# Fitting a minibinder to an HPt domain

How does a small protein grip a surface where oily side chains lie among charged and polar ones? It must cover the hydrophobic groups without crowding them, and offer hydrogen bonds to the polar groups it takes out of water. That is the problem posed by a mostly helical site on the HPt domain-containing protein of Adhaeribacter arboris.

The target: MVPKKKPAKIQSSPSLKTRDYNASPPEANYINLTYLQEIAGGDVRFMSDIIILFLQQSPENVKNLNFLAKQNDWENLRKLVHKMRSPITLVGIEKLLKLLTKLEANTSKLIRLESVPSLVNLFTEVWEKAVIELQIKLNNLSQNNLEE

The starting binder, of 93 residues: ESDEPREGETRAERRERRLRRRFQRFLVGAMKQYGLQGMSIDDLYLLFLLVDPESDELDEEEEEEVIEYLRERYGITEADIARIAARFRRYLQ

Structure prediction before any mutation:
């Protein structure tokens, strides 16, 4: 027997309420920290820790994503894409989330596989720009600890 | 020190702030481990409620429901939950 609904207490999690975290500024802006800020509740060190972990781990993930695409290893690519979703959701990179959704769908259903290498290339390009912006935001968090 | 009551803060708001703080620590730990990164943030919160030694947010029936949900969706066993709980408790210290 599989429950089709989460218990009511779970659906009303105090730190995970549904919000429009993707109502973000212009196209040149890859990072939306609103979701992370809501979870952080003003804890700048927590925000910094999450961002640092993403910056430390994502290069290897992107390297592996590119390798798996070249090897046509669709099953492991699907598994990696699935694992990357939560960290990217947390730091708020909507463009990467959209690409992950396409990559996961294509590799799960084994459809449009000829597009996967170009999707991975685009993912890498967006990721490169996003990490530059994310580093700037991390630096601002360190300098902008508003009168703690 | 950040656990001290804040001006105008209700008891319920303080409880939620303290819970959020422990969840933040759980999330940092979860992001260091590949297996847990595959879980949605909402579902990581469910796992946190099961393993948090200070939380009583779930009664016994709700715990069973969450355990079954996580098993169905992720294949997480009760042995996995126990191992994660031990790791989280160590991290809190």
């Amino acid at each position: 027997m599989v429950p089709k609904k989460k218990p009511a207490k779970i659906q009303s999690s105090p730190s995970l309420k549904t919000r429009d975290y993707n109502a973000s500024p212009p196209e040149a802006n890859y990072i939306n920290l609103t979701y992370l800020q809501e979870i952080a509740g003003g804890d700048v060190r927590f925000m910094s820790d999450i961002i640092i972990l993403f910056l430390q781990q994502s290069p290897e993930n992107v390297k592996n994503l590119n390798f798996l695409a070249k090897q046509n290893d669709w099953e492991n690519l699907r598994k990696l894409v699935h694992k990357m979703r939560s960290p990217i959701t947390l730091v708020g990179i909507e463009k990467l989330l959209k690409l992950l959704t396409k990559l996961e769908a294509n590799t799960s259903k084994l459809i449009r596989l000829e597009s996967v290498p170009s999707l991975v290339n685009l993912f890498t390009e967006v990721w490169e720009k996003a990490v530059i912006e994310l580093q700037i935001k991390l630096n601002n968090l360190s300098q902008n600890n508003l009168e703690e | 020190e950040s656990d001290e009551p804040r001006e105008g803060e209700t008891r319920a708001e303080r409880r939620e702030r303290r819970l959020r703080r422990r969840f933040q620590r759980f999330l940092v730990g979860a992001m260091k481990q590949y297996g847990l990164q595959g879980m949605s943030i909402d579902d990581l919160y469910l796992l946190f409620l099961l393993v948090d030694p200070e939380s009583d947010e779930l009664d016994e029936e709700e715990e069973e429901e969450v355990i079954e949900y996580l098993r169905e969706r992720y294949g997480i066993t009760e042995a996995d939950i126990a191992r994660i709980a031990a790791r989280f408790r160590r991290y809190l210290q």

Every structure and every effect on binding here is computed rather than measured. Each mutant is made from the current lead, the best binder so far, and edited residues always belong to the binder.

## Mutant 1

Problem. In helix 1, Gln24 hydrogen-bonds to the backbone of target Ile39 and Ala40, and both it and Val28 lie against target Phe46. Binder Glu16 and Asp42 only graze the target. Would you estimate that Glu16Ile + Gln24Ile + Val28Phe + Asp42Leu strengthens, weakens or preserves binding?

Solution. Weakens it greatly, by the computed estimate. No reliable binding mode emerges. Isoleucine cannot make glutamine's side-chain hydrogen bonds, and phenylalanine may crowd target Phe46, but the four edits cannot be separated.

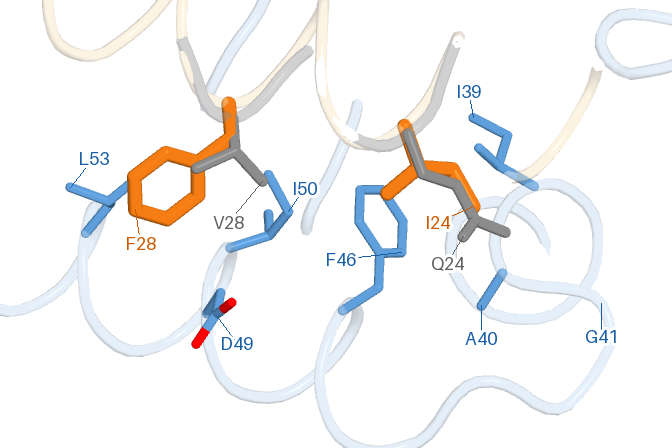
Gln24Ile and Val28Phe laid onto the earlier pose near target Ile39, Ala40 and Phe46, with old side chains gray, new ones orange and target residues blue. The close-ups each come from a single predicted structure, whose polar contacts are dashed; the text goes by what most predictions agree on, which may be fewer bonds.

## Mutant 2

Problem. Glu68, in helix 3, rests on target Pro3. Is there any binding benefit from Glu68Arg?

Solution. No predicted benefit, no harm, and the lead stays. Arg68 finds no lasting partner, and binder Leu27 loses its contact with target Ile39. Neither lost contact seems essential.

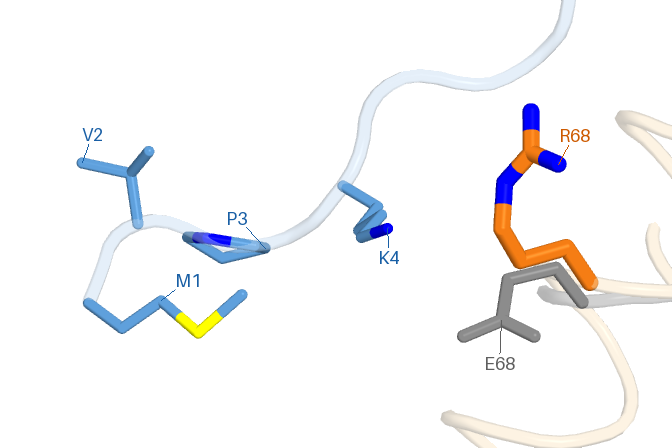
Glu68Arg beside target Val2, Pro3 and Lys4.

## Mutant 3

Problem. Ile41, in helix 2, nestles among target Leu16, Tyr35 and Leu90. Does Ile41Tyr weaken the interaction?

Solution. Yes, the predicted interaction is far weaker, and the binder cannot be placed with confidence. This hydrophobic recess probably lacks room for a long aromatic side chain with a polar tip.

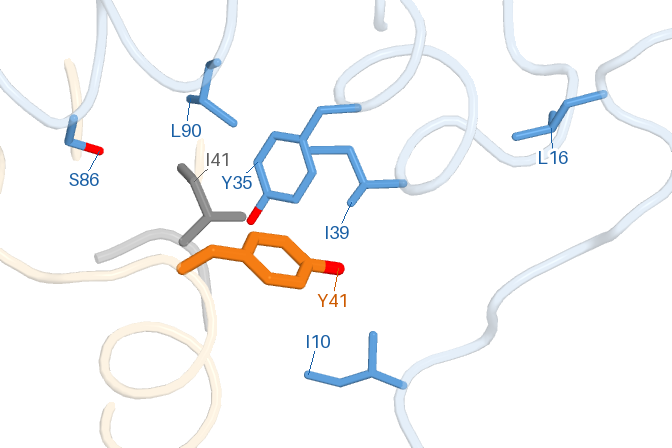
Ile41Tyr among target Leu16, Tyr35 and Leu90.

## Mutant 4

Problem. Leu27, in helix 1, touches target Ile39 and Phe46. Will the target be bound less tightly after Leu27Phe?

Solution. Yes, far less tightly in the prediction, which gives no dependable complex. Both side chains are hydrophobic, so the likely trouble is the size and shape of the rigid ring.

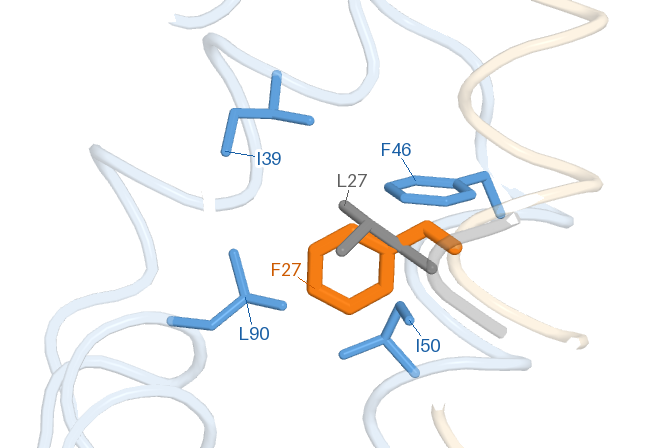
Leu27Phe near target Ile39, Phe46 and Ile50.

## Mutant 5

Problem. Ile41 again meets target Leu16, Tyr35 and Leu90. In helix 3, Glu68 touches target Pro3, Glu72 brushes target Val2, and Arg73 has no regular partner. Is Ile41Leu + Glu68Tyr + Glu72Thr + Arg73Lys better, worse or a tie?

Solution. Worse, by a wide predicted margin, with no trustworthy pose. The recess may need isoleucine's particular branching, although the helix 3 edits could also be responsible.

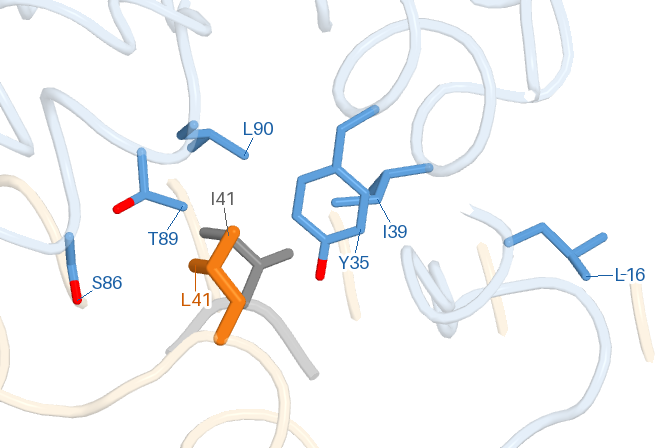
Ile41Leu among target Leu16, Tyr35 and Leu90.

## Mutant 6

Problem. Glu62, in helix 3, forms a salt bridge with target Lys9. How does Glu62Ala change binding?

Solution. It leaves predicted binding about as is, and is not kept. Ala62 touches target Pro7 instead. The salt bridge may be worth little, as is common where water competes, or the new contact may compensate.

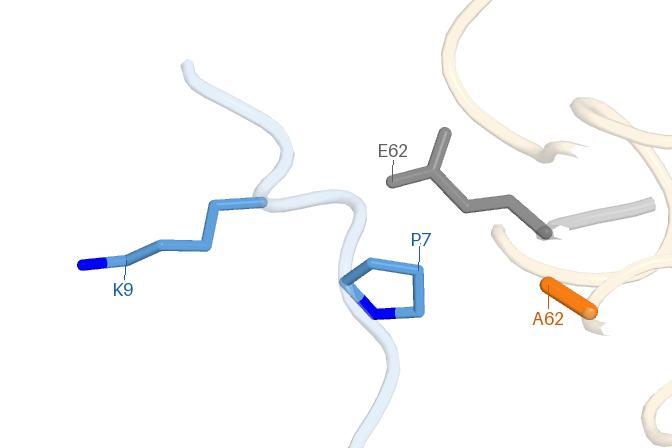
Glu62Ala beside target Pro7 and Lys9.

## Mutant 7

Problem. In helix 1, Arg20 skims the target around Glu38 to Gly41, Phe23 has no stable contact, and Gln24 bonds to the target backbone. Tyr69, in helix 3, leans on target Lys6. By your best estimate, does Arg20His + Phe23Leu + Gln24Gly + Tyr69His strengthen, weaken or preserve binding?

Solution. Weakens it severely, by this prediction, leaving the binder's placement uncertain. Glycine removes the side chain that makes those bonds and tends to destabilize helices. Both mutants lacking Gln24 fare badly, though neither isolates it.

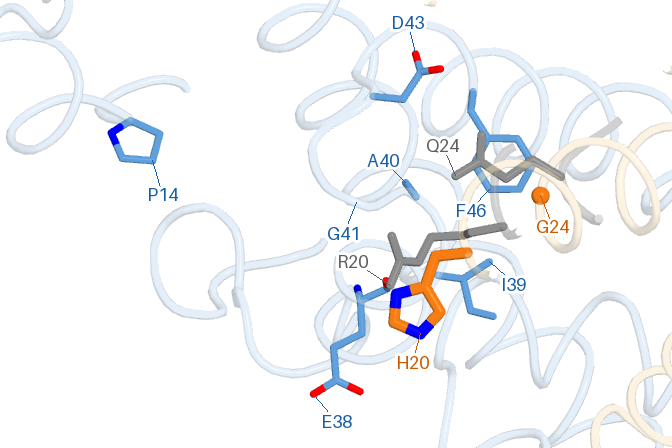
Arg20His and Gln24Gly near target Glu38, Ile39, Ala40 and Phe46.

## Mutant 8

Problem. Arg73, in helix 3, makes no sustained contact with the target. Any binding benefit from Arg73Glu?

Solution. Yes, a predicted benefit, and this becomes the current lead. Glu73 just reaches target Lys4. No salt bridge appears, but a negative charge may suit the target's lysine-rich N-terminal stretch better than a positive one.

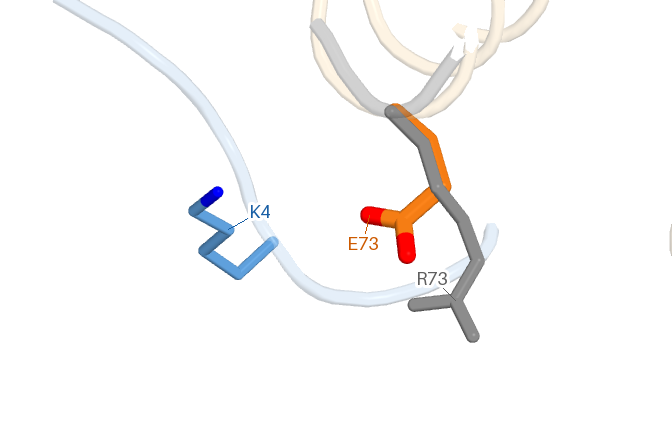
Arg73Glu beside target Lys4.

## Mutant 9

Problem. In the current lead, Gln37, in the loop after helix 1, hydrogen-bonds to target Gln57 and sits on target Pro87. Does Gln37Trp weaken the interaction?

Solution. Yes, it weakens the modelled interaction. Trp37 merely grazes target His82. Elsewhere, binder Glu1 approaches the like-charged target Asp43, and binder Glu62 loses its salt bridge. The bulky indole may fit this loop poorly and shift the binder.

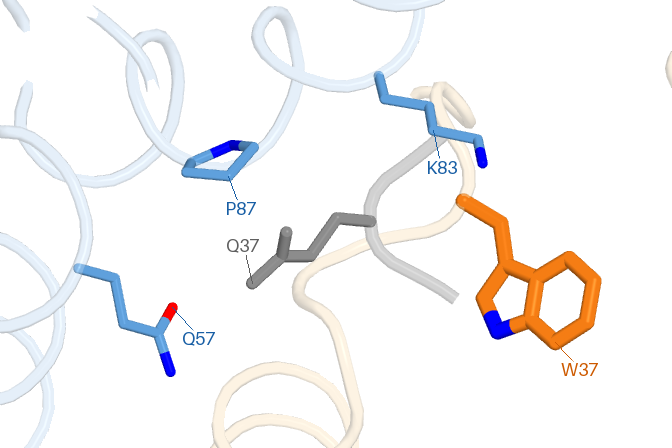
Gln37Trp near target Gln57, Lys83 and Pro87.

## Mutant 10

Problem. Ala30 lies in helix 1 with no consistent target partner. Will the target be bound less tightly after Ala30Gln?

Solution. No, more tightly, the prediction says, so the edit joins Arg73Glu in the lead. Gln30 has no partner either, but binder Val28 gains contacts with target Asp49 and Ile50, and binder Leu36 with target Ser86. The effect seems indirect, and the contacts do not reveal its cause.

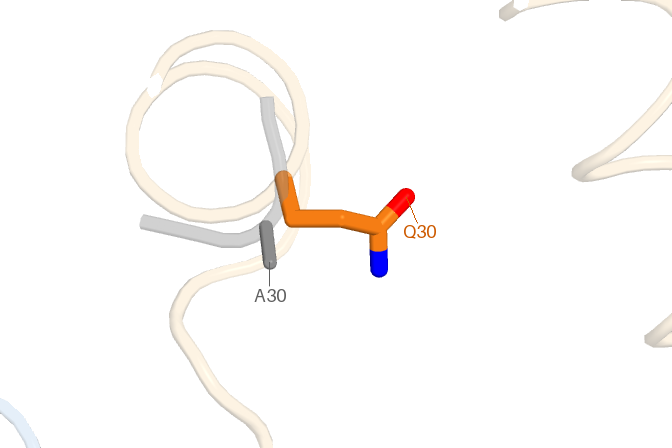
Ala30Gln, with no target residue near enough to draw.

## Mutant 11

Problem. Met31, in helix 1, now lies against target Ile50, Leu53 and Phe54, with a backbone hydrogen bond to target Gln57. Arg20 touches target Gly41, Tyr45 in helix 2 covers target Ser12 to Pro14, and Glu65 in helix 3 brushes target Pro7. How would you tag Arg20Gln + Met31Tyr + Tyr45Thr + Glu65Leu: better, worse or tie?

Solution. Much worse, as computed, with no convincing complex. Tyrosine may be too rigid for a patch that flexible methionine can mould to, but the other edits may contribute.

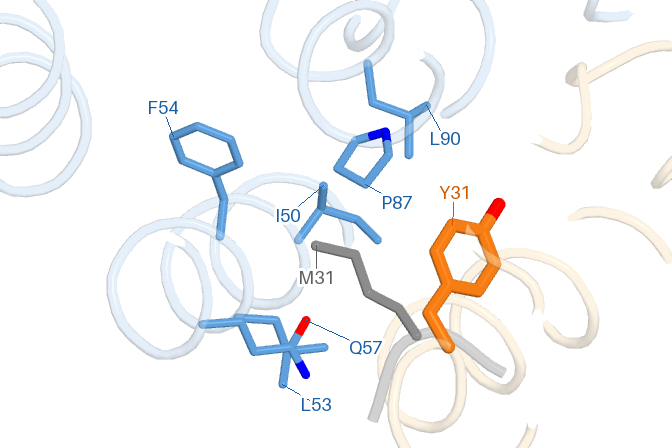
Met31Tyr laid onto the earlier pose near target Ile50, Leu53 and Phe54.

## Mutant 12

Problem. Met31 occupies that same patch, and loop residue Met39 makes a backbone hydrogen bond to target Ser86. Leu46, in helix 2, touches target Lys6 and Ile10, and loop residue Leu58 also meets that isoleucine. Briefly, how does Met31Arg + Met39Arg + Leu46Gly + Leu58Ala change binding?

Solution. It sharply erodes predicted binding, and no reliable pose remains. Burying a charge at position 31 is a plausible cost, as is losing two leucines that may support the fold. No single edit can be blamed.

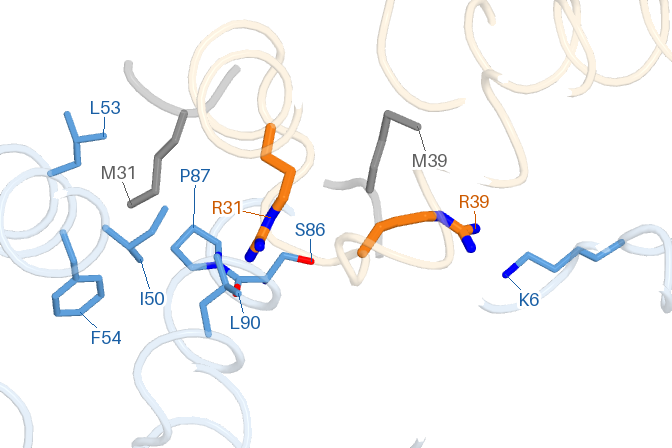
Met31Arg and Met39Arg laid onto the earlier pose near target Ile50, Phe54, Ser86 and Leu90.

## Mutant 13

Problem. Gln37 now only brushes target Lys83, and Asp42, in helix 2, rests on target Ser12. Glu4, in the opening loop, and Tyr91, in helix 4, lack lasting contacts. Do you expect Glu4Ala + Gln37Ala + Asp42Glu + Tyr91Leu to strengthen, weaken or preserve binding?

Solution. Strengthen, by the computed estimate, and all four edits enter the lead. Glu42 grazes target Tyr35, the other three have no firm partner, and binder Tyr45 loses target Ser12. These contacts do not explain the gain. Glutamine appears dispensable at position 37, which suggests that tryptophan's problem is bulk.

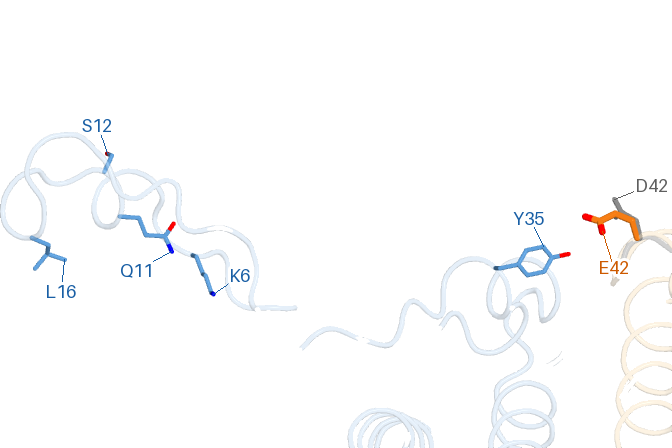
Asp42Glu near target Ser12, Leu16 and Tyr35.

## Mutant 14

Problem. Val28, in helix 1, fits against target Phe46, Asp49 and Ile50. Any binding benefit from Val28Asp?

Solution. None. It is a major predicted liability, leaving no credible docking arrangement. Aspartate would put a charge against two hydrophobic residues and beside another carboxylate, probably costing both hydration and electrostatic repulsion.

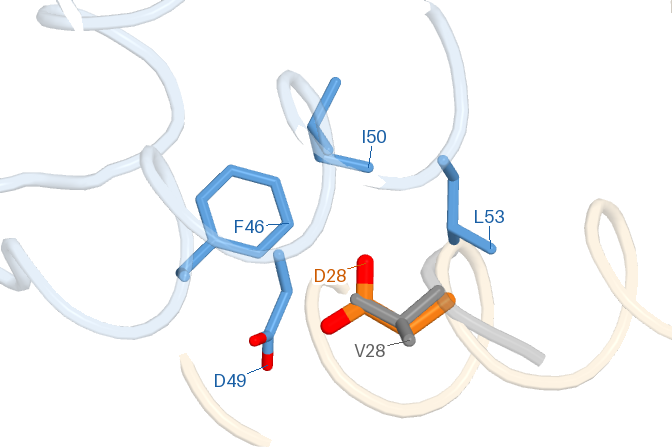
Val28Asp laid onto the earlier pose near target Phe46, Asp49 and Ile50.

## Mutant 15

Problem. Leu36, in the loop after helix 1, covers target Ser86 and Pro87. Does Leu36Gln weaken the interaction?

Solution. Yes, it greatly weakens the predicted interaction. Gln36 holds no contact, and a new one between binder Leu46 and target Pro7 does not make up the loss. A polar amide probably prefers water to the nonpolar proline ring.

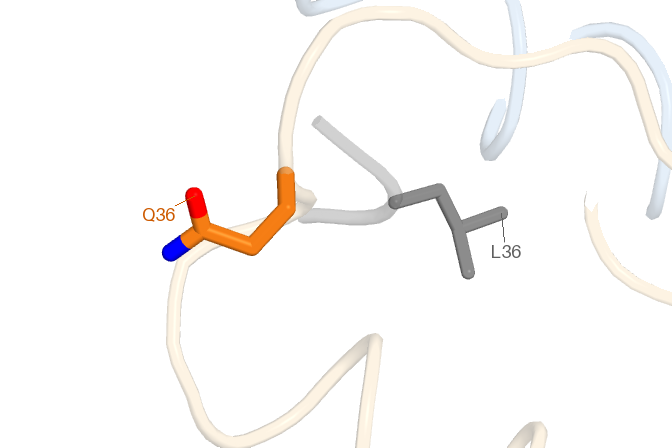
Leu36Gln with the old binder laid onto the new pose and no target residue near enough to draw.

## Mutant 16

Problem. Lys32, in helix 1, lies along target Leu53. Will the target be bound less tightly after Lys32Arg?

Solution. No, about equally tightly as modelled, so the lead keeps lysine. Arg32 touches the same leucine, presumably because both side chains offer a similar hydrocarbon stem.

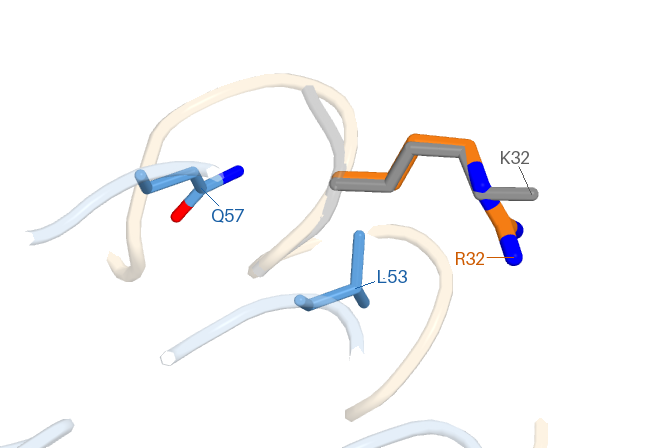
Lys32Arg near target Leu53 and Gln57, with the old binder laid onto the new pose.

## What the target asks of a binder

The best design is mutant 13, which carries Glu4Ala + Ala30Gln + Gln37Ala + Asp42Glu + Arg73Glu + Tyr91Leu. It is predicted to bind far better than the start, with a confidently modelled interface.

Its sequence: ESDAPREGETRAERRERRLRRRFQRFLVGQMKQYGLAGMSIEDLYLLFLLVDPESDELDEEEEEEVIEYLREEYGITEADIARIAARFRRLLQ

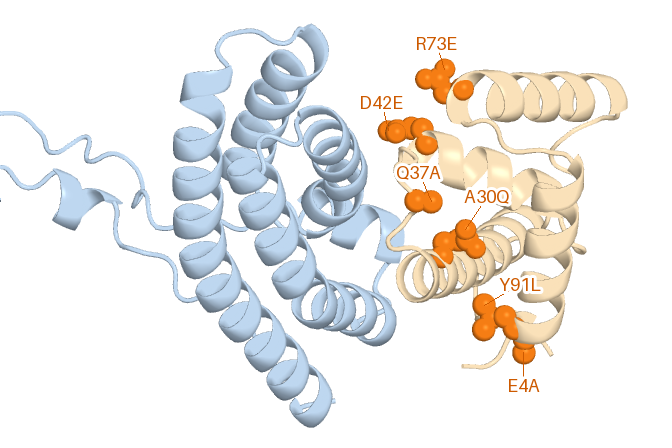
The whole final complex, with the target pale blue, the binder pale orange and side chains that differ from the start as orange spheres.

The predictions favor a closely fitted hydrophobic face on binder helix 1. Leu27 and the compact Val28 meet target Phe46, while the flexible Met31 reaches target Ile50, Leu53 and Phe54. Binder Phe23 covers target Ile39, and either lysine or arginine serves at position 32. Beyond that helix, they favor aliphatic side chains: Leu36 on target Ser86 and Pro87, and Ile41 on target Tyr35 and Leu90.

Hydrogen bonds frame this core. Binder Arg20 and Gln24 offer polar side chains to the target backbone from Glu38 to Ala40, while binder Met31, Gly38 and Met39 make backbone bonds to target Gln57, His82 and Ser86, respectively.

The predicted gains come from edits outside the core, including an acid at binder position 73 and glutamine at 30. The predictions therefore favor keeping the core and adjusting its surroundings, while avoiding aromatic bulk at binder positions 27, 37 and 41, a negative charge at 28 and a polar amide at 36.